The target was mercuric reductase from Actinomycetes, with this sequence: MSTTVKVNGMTCNHCVAHVTEELMELPGVDAVDVTLDPKGTSEVRVTTSAEVSDEALRGAVDEAGNYSVVEIVRS

The starting nanobody, numbered sequentially along its chain, was: QVQLVETGGGLVQPGGSLRLSCTASGFTIYDNFMYWVRQAPGKGLEWLSGISKYSGKTSYARSVKGRFTISRDNAKNTLYLQMNSLQPDDTAVYFCVKYSYHKGGSEYSDYWGQGTQVTVSS

This is the structural model for those sequences.
């Protein structure tokens, strides 16, 4: 299963590392792939083996820092 | 003292492969989130790949997924980046980085190696 979390406010590689780490700690997350856009909307693709709620995804991003989740796209 | 030493860079022809190594001292790679970034001439830092502490879950930028593979050898305390199908655009200095959590921190608060040059040219 694949879910894309679109995030504004990620400006550096440390931000990517922190967001990635928080998402990887969620139960059911197997991989996290990030396309960083420091001037716009970054894409965080989350590969899961079990259902992960929108609230869990938002919570992990919020824990990583002051970022804005602008969209969650399931596929 | 935390130290990271990258090796394995060099000159390679387009389509070629290189494996970068990053030997850590002062901490154990298993207990830490580790990542690779690169800086091409005249460009900013580009996120490439990361590997989580303990479980070793992996992350890749879209530009390198399928061509690069991050891995580690915990017994040798060494991080690797296997780079395949290299192209001139991959020419850069490659850095191994240890993530260090600080509220409000930046990549400058992480621990960096000195970098290793990769040049892809015919």
């Amino acid at each position: 299963m694949s879910t894309t979390v679109k995030v504004n406010g990620m400006t550096c590689n440390h931000c990517v590392a922190h967001v990635t780490e928080e998402l990887m700690e969620l139960p059911g997350v197997d991989a996290v792939d990030v396309t960083l856009d420091p001037k716009g909307t970054s894409e965080v693709r989350v590969t899961t083996s079990a259902e992960v709620s929108d609230e869990a995804l938002r919570g992990a991003v919020d824990e990583a820092g002051n970022y804005s989740v602008v969209e969650i796209v399931r596929s | 003292q935390v130290q990271l030493v990258e090796t394995g860079g060099g000159l390679v022809q387009p389509g070629g492969s290189l494996r970068l190594s990053c030997t850590a001292s002062g901490f154990t790679i298993y207990d830490n989130f580790m990542y690779w970034v690169r800086q091409a001439p005249g460009k900013g830092l580009e996120w490439l790949s990361g590997i989580s502490k303990y479980s070793g879950k992996t992350s890749y930028a879209r530009s390198v997924k399928g061509r690069f593979t991050i891995s580690r050898d915990n017994a040798k305390n060494t991080l690797y980046l296997q780079m395949n199908s290299l192209q001139p655009d991959d020419t850069a200095v490659y850095f191994c980085v240890k993530y260090s959590y600080h509220k409000g921190g930046s990549e400058y608060s992480d621990y960096w190696g000195q970098g290793t040059q990769v040049t892809v040219s015919s």

All structures and binding effects here were computed rather than measured, and they may be mistaken.

## Round 1: Tyr99Leu

Tyr99Leu, in the binder's CDR3 loop, was predicted to favor binding. The tyrosine had rested against the target's His14, Ala17, His18 and Glu21, with a hydrogen bond to His18. Leucine gave up that bond but still touched both histidines and the alanine, and the backbone of binder His102 gained a bond to His14. A smaller nonpolar side chain may have fitted this helix face better. The variant became the template, the design on which the next swaps were made.

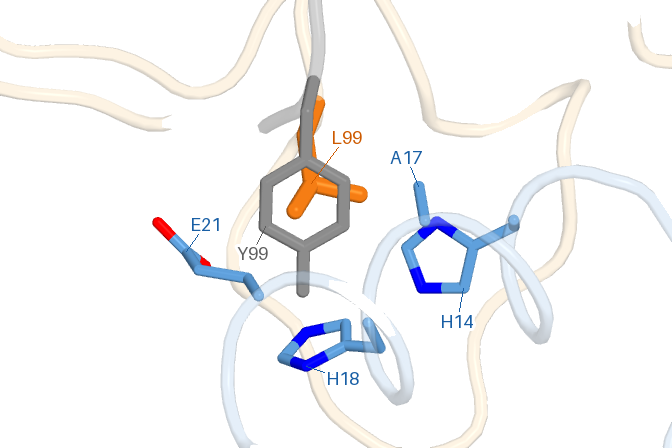
Tyr99Leu, with the old side chain in gray, the new one in orange, and target His14, Ala17, His18 and Glu21 in blue. Only one of the repeated predictions is pictured each time, with dashes for its possible hydrogen bonds; the description keeps to bonds found in a majority of the models.

## Round 2: Phe33Tyr and Ser59Gln

After Phe33Tyr in CDR1 and Ser59Gln in CDR2, the predicted affinity was far lower. Phe33 had covered target Ala17, Thr20 and Glu21, while Ser59 had hydrogen-bonded to the backbone of target Val32. The variant could not be placed reliably on the target, and this round alone could not say which swap was responsible. The template stayed as it was.

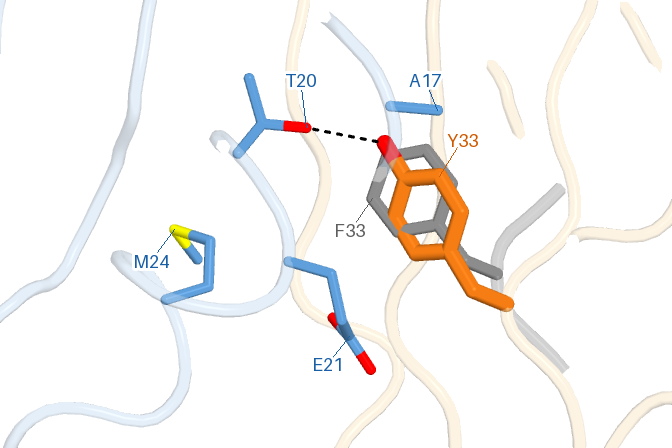
Phe33Tyr beside target Ala17, Thr20, Glu21 and Met24.

## Round 3: Phe33Tyr and Lys53Arg

Here's what Phe33Tyr did together with Lys53Arg in CDR2: the pair raised the predicted affinity. Tyr33 kept the ring against target Ala17 and Glu21, reached Met24 and hydrogen-bonded to Thr20, as its added hydroxyl allows. Where Lys53 had formed a salt bridge with target Glu21, Arg53 formed one with Glu25, a turn further along the helix. Either swap could have supplied the gain, and both were kept.

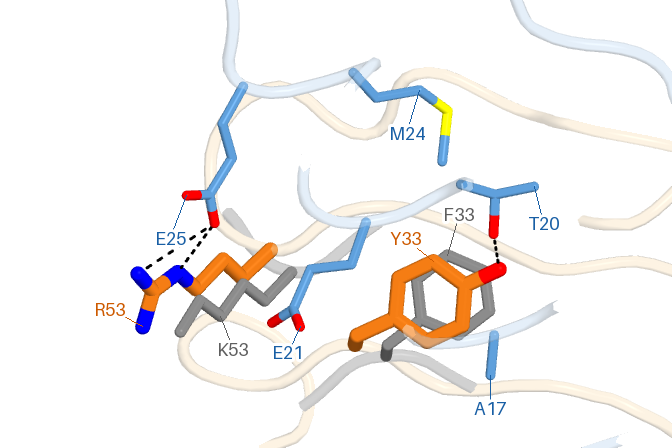
Phe33Tyr and Lys53Arg with target Ala17, Thr20, Glu21, Met24 and Glu25.

## Round 4: Glu107Asp

For the CDR3 variant Glu107Asp, the modelled strength of binding grew. Glutamate had hydrogen-bonded to the side chain and backbone of target Asn13. Aspartate did the same, while also bonding to the backbone of His14 and touching Cys12. The shorter acid probably sat better at the start of the helix, where exposed backbone NH groups welcome a negative charge. Asp107 joined the template.

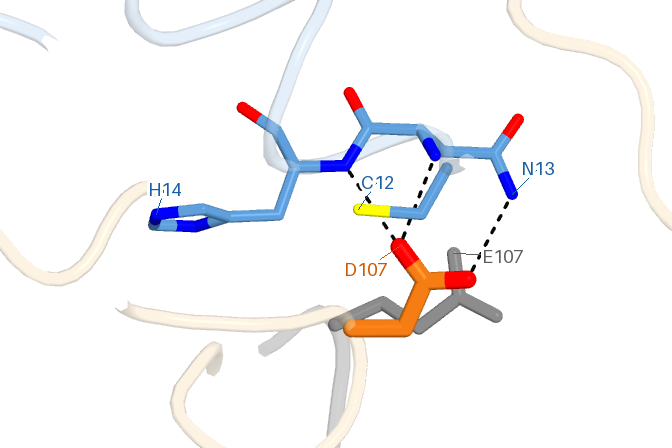
Glu107Asp near target Cys12, Asn13 and His14.

## Round 5: Tyr54Arg and Ser109His

With Tyr54Arg in CDR2 and Ser109His in CDR3, predicted binding went up. Ser109 had only grazed target His14, and Tyr54, Arg54 and His109 made no lasting contact, so direct interactions did not explain the gain. Elsewhere, binder Tyr101 picked up contact with target His14 and a hydrogen bond to His18, hinting at an indirect effect. Both swaps were carried forward, their separate contributions unknown.

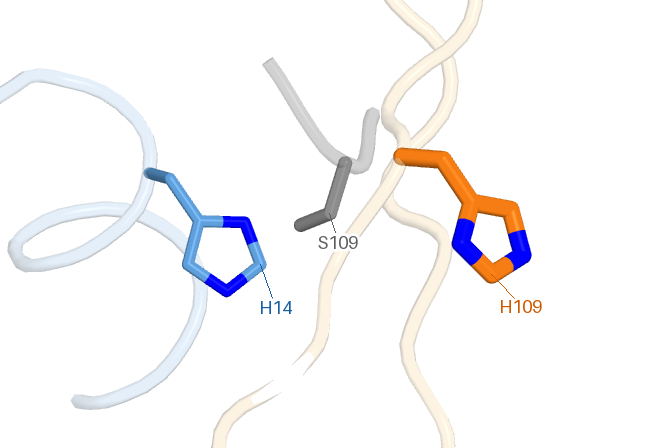
Ser109His with target His14.

## Round 6: Leu99Tyr

Leu99Tyr, which restored the binder's original residue, greatly weakened predicted binding. Leucine had been lying against target His14, Ala17 and Glu21, whereas tyrosine met His18 and Glu21. Binder Tyr101 also lost its His14 contact and its bond to His18, suggesting that the two rings competed for room. The template kept Leu99.

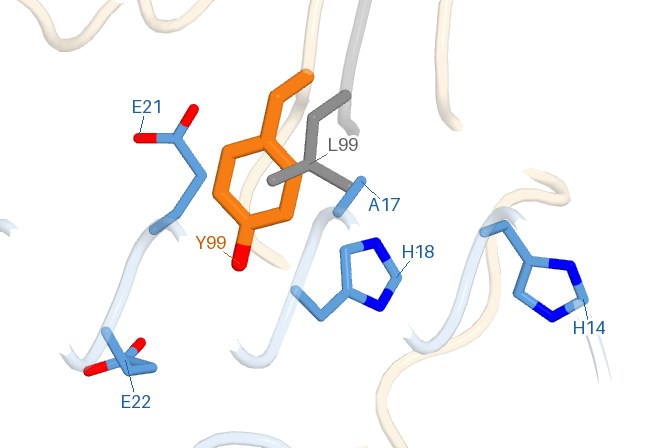
Leu99Tyr among target His14, Ala17, His18, Glu21 and Glu22.

## Round 7: Ser59Asn

Ser59Asn in the binder's CDR2 was predicted to disfavor binding strongly. Serine had nestled among target Thr20, Met24 and Val32 while bonding to the Val32 backbone. No dependable structure of the new complex emerged. Asparagine can also form hydrogen bonds, so its extra bulk was a plausible cause, as with glutamine in round 2. The swap was dropped.

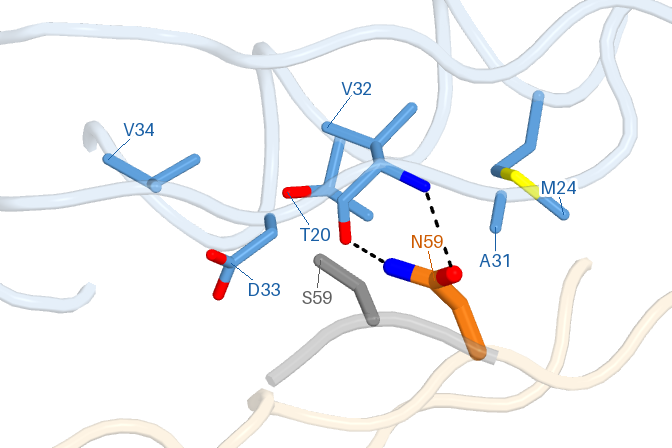
Ser59Asn with target Thr20, Met24 and the stretch from Ala31 to Val34.

## Round 8: Tyr35Asn

After Tyr35Asn in CDR1, the computed affinity was much lower. Tyr35 had leaned on target Ala17, and without it the binder's position was too uncertain to interpret. Alanine offers only a small nonpolar surface, which a large ring could presumably reach and cover better than a short polar amide. Tyr35 stayed.

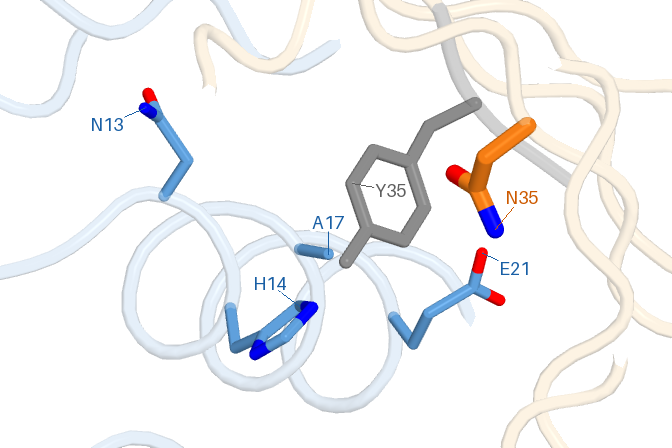
Tyr35Asn near target Asn13, His14, Ala17 and Glu21.

## Round 9: Tyr101His

Here's what Tyr101His in CDR3 did to this binder: it lowered the expected affinity. Tyrosine had spanned target His14, His18 and Glu21, hydrogen-bonding to His18 and Glu21. Histidine held on to Glu21 alone. Its smaller ring apparently could not bridge that stretch of helix, and the template retained Tyr101.

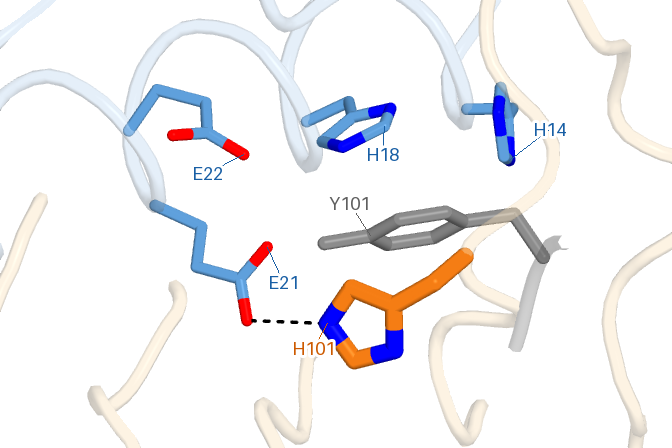
Tyr101His beside target His14, His18, Glu21 and Glu22.

## Round 10: Ser100Ala

For the Ser100Ala variant, the predicted strength of binding shrank sharply. Both residues merely brushed target His14, so their own contacts did not explain the drop. Next door in CDR3, however, Tyr101 lost its packing against target His14 and Glu21 and its bond to His18. The serine hydroxyl may have helped hold the loop in shape. Ser100 was retained.

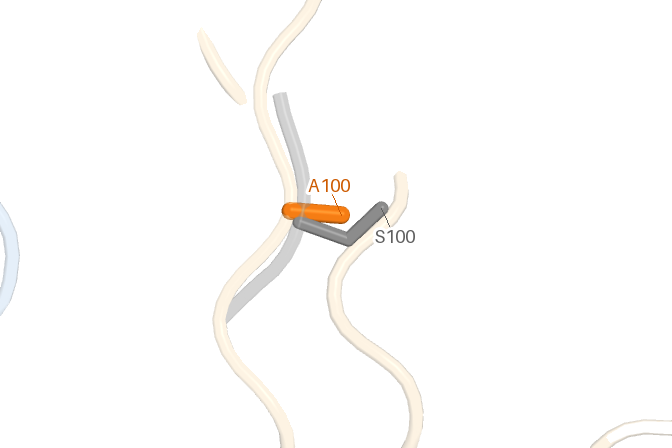
Ser100Ala, with no target residue close enough to be drawn.

## Round 11: Arg53His

With Arg53His in CDR2, modelled binding went down. Arginine's salt bridge to target Glu25 gave way to hydrogen bonds with Glu21 and Glu25 and some packing against Glu25. Histidine is mostly uncharged at neutral pH, and these bonds probably did not make up for losing a positive charge beside an acidic patch. The swap was set aside.

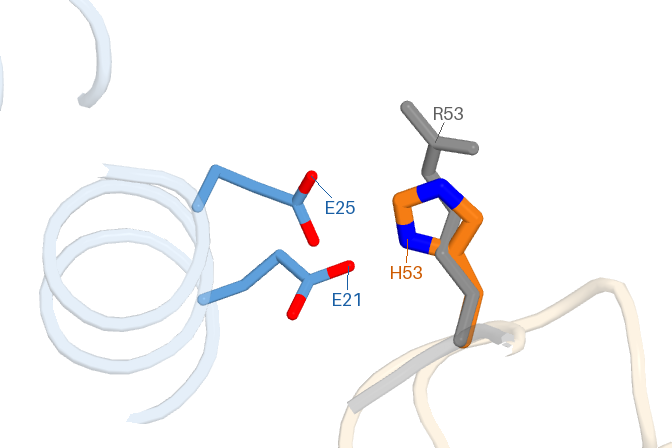
Arg53His with target Glu21 and Glu25.

## Round 12: Arg53Thr and Tyr101Thr

Arg53Thr and Tyr101Thr together weakened predicted binding by a wide margin. In place of arginine's salt bridge, Thr53 scarcely reached target Glu25, and Thr101 kept none of tyrosine's hold on target His14, His18 and Glu21. Threonine seemed too short at both sites, though the cost could not be divided between them. Neither swap was adopted.

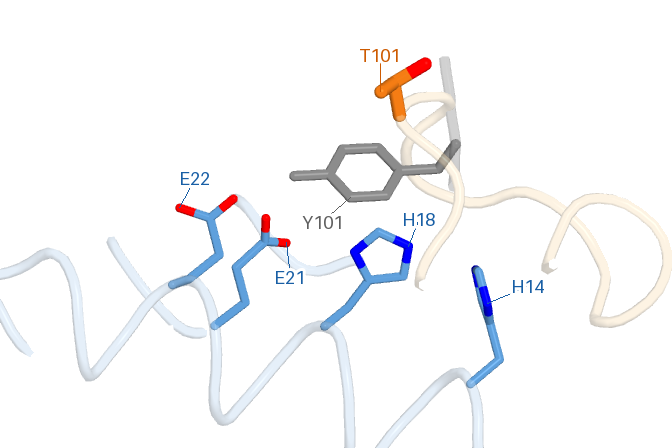
Tyr101Thr with target His14, His18, Glu21 and Glu22.

## Round 13: Leu99Asp

Leu99Asp in CDR3 heavily disfavored binding in the prediction, and no trustworthy arrangement of the complex was found. Leucine had been tucked against target His14, Ala17 and Glu21. An aspartate there would likely be partly shielded from water and close to the like charge of Glu21, both costly for an acid. The template was unchanged.

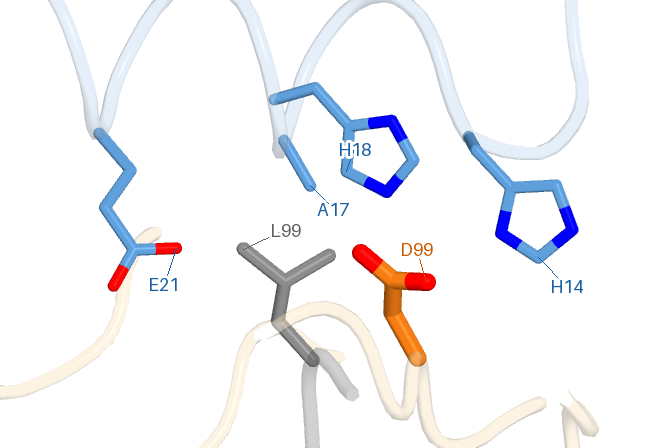
Leu99Asp among target His14, Ala17, His18 and Glu21.

## Round 14: Tyr33Ile and Lys57Gln

After Tyr33Ile in CDR1 and Lys57Gln in CDR2, the expected affinity was far lower. Ile33 touched only target Ala17, giving up Thr20, Glu21 and Met24. Lys57 had bonded to the backbone of target Met24 and Val29, whereas Gln57 bonded to that of Val32. The whole binder shifted, and its framework residues Val37 and Trp47 lost interactions with target Asn13. Either swap may have prompted the slide, and both were discarded.

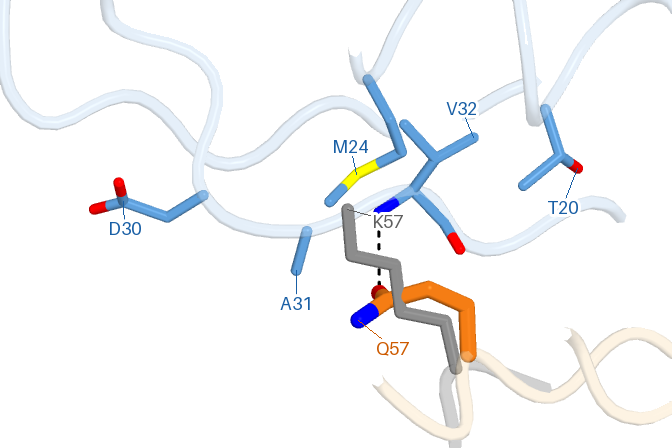
Lys57Gln with target Thr20, Met24, Asp30, Ala31 and Val32, the old binder laid onto the new pose.

## Round 15: Ser59Ile and Ser100Asn

Here's what Ser59Ile and Ser100Asn did to the binder: they cut its predicted affinity steeply. Ser59 had bonded to the backbone of target Val32, while Ser100 had lightly touched His14. The new contacts could not be established with confidence. Crowding at position 59 or a disturbed CDR3 would each fit the earlier rounds, and the template kept both serines.

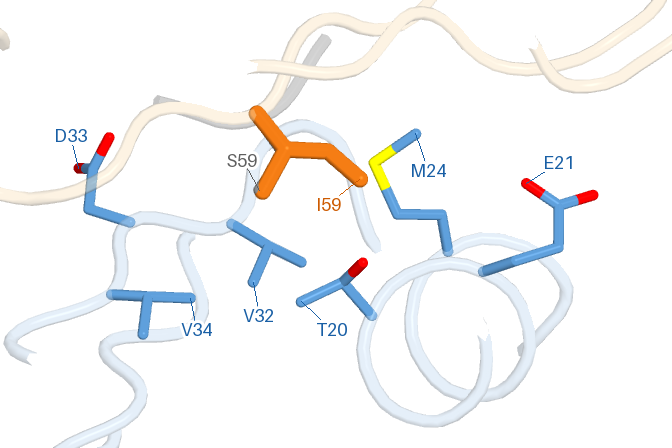
Ser59Ile near target Thr20, Glu21, Met24, Val32, Asp33 and Val34.

## Round 16: Tyr33Met

For the Tyr33Met variant, the computed strength of binding shrank. Methionine still lay against target Ala17 and Glu21 but lacked tyrosine's Met24 contact and hydrogen bond to Thr20. Binder Tyr101 also lost its bonds to target His18 and Glu21. A flexible nonpolar chain appeared to be only a partial substitute for a ring with a hydroxyl, and Tyr33 remained.

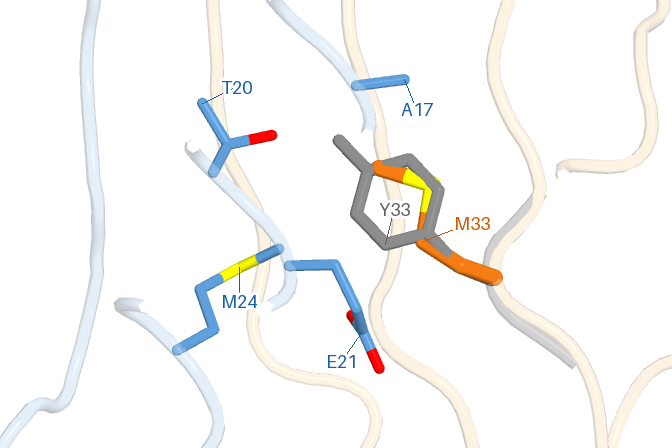
Tyr33Met beside target Ala17, Thr20, Glu21 and Met24.

## Round 17: Lys57Gln

With Lys57Gln on its own, predicted binding went down. Glutamine preserved the packing against target Met24 and the bond to the Val29 backbone, but lost the bond to the Met24 backbone and the packing against Val29 and Asp30. Lysine's long, positive side chain probably better suited the carbonyl oxygens exposed at the end of the helix. The template kept Lys57.

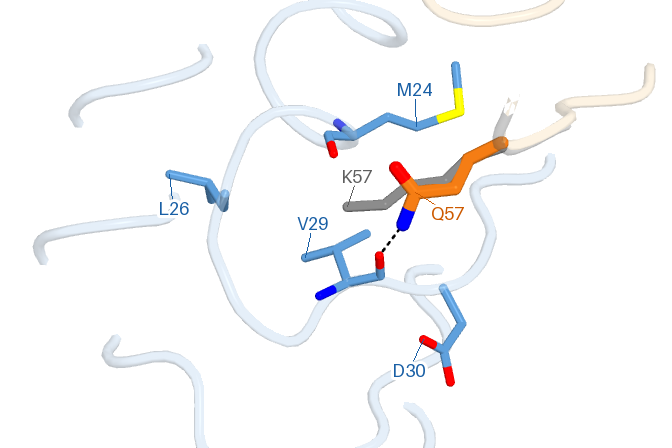
Lys57Gln with target Met24, Leu26, Val29 and Asp30.

## Round 18: Lys103Asn

Lys103Asn in the binder's CDR3 weakened modelled binding. Neither residue touched the target consistently, although binder Tyr101 lost its contact with target His14. The contacts did not settle the cause, which might have been a change in loop shape or the loss of a positive charge near an acidic target. The swap was not kept.

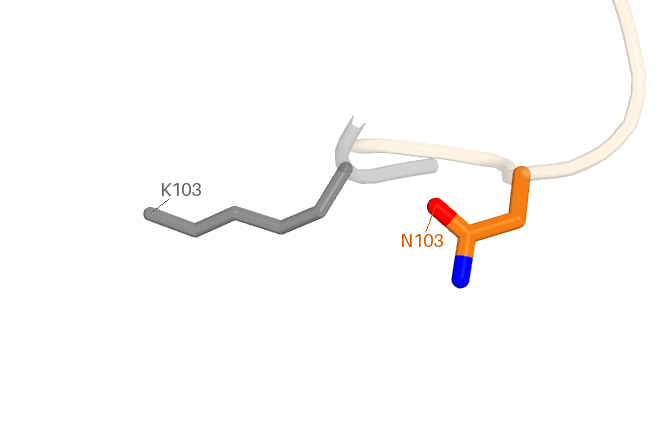
Lys103Asn, with the old binder laid onto the new pose and no target residue near enough to be drawn.

## What the target wanted from a binder

The best design was the template from round 5, carrying Phe33Tyr, Lys53Arg, Tyr54Arg, Tyr99Leu, Glu107Asp and Ser109His. It was predicted to bind far better than the starting nanobody.

Its sequence was: QVQLVETGGGLVQPGGSLRLSCTASGFTIYDNYMYWVRQAPGKGLEWLSGISRRSGKTSYARSVKGRFTISRDNAKNTLYLQMNSLQPDDTAVYFCVKLSYHKGGSDYHDYWGQGTQVTVSS

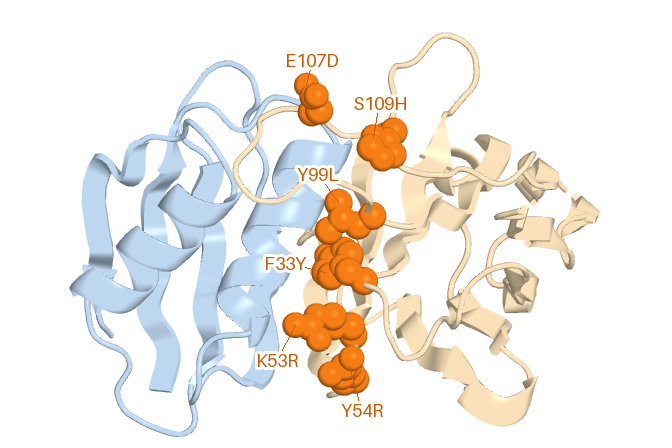
The final complex, with the target in pale blue, the binder in pale orange and the side chains that differ from the start as orange spheres.

Along the target's helix from Asn13 to Glu25, the predictions favored tyrosines at binder positions 33, 35 and 101, with a medium-sized nonpolar leucine at 99. Near the helix's start, aspartate was preferred to glutamate at 107, although its contacts did not persist in the final model. There, binder Val37 and Trp47 met target Asn13, and binder Tyr108 and Asp110 met His14, all untested by swaps. At the far end, long positive side chains fared best: Arg53 for target Glu25, and Lys57 for the target's exposed backbone.

Beside the helix, the target's strand from Val32 to Val34 paired with the backbone of binder Thr58, Tyr60 and Arg62, and target Asp33 formed a salt bridge with binder Lys65. Here the predictions favored a small serine at 59, since every variant with something larger did far worse.

The predictions also argued against tyrosine or aspartate at 99, against trading the interface tyrosines for smaller residues, and against removing the positive side chains at 53 and 57. They favored keeping Ser100 and Lys103 too, since even residues with little or no target contact were costly to replace.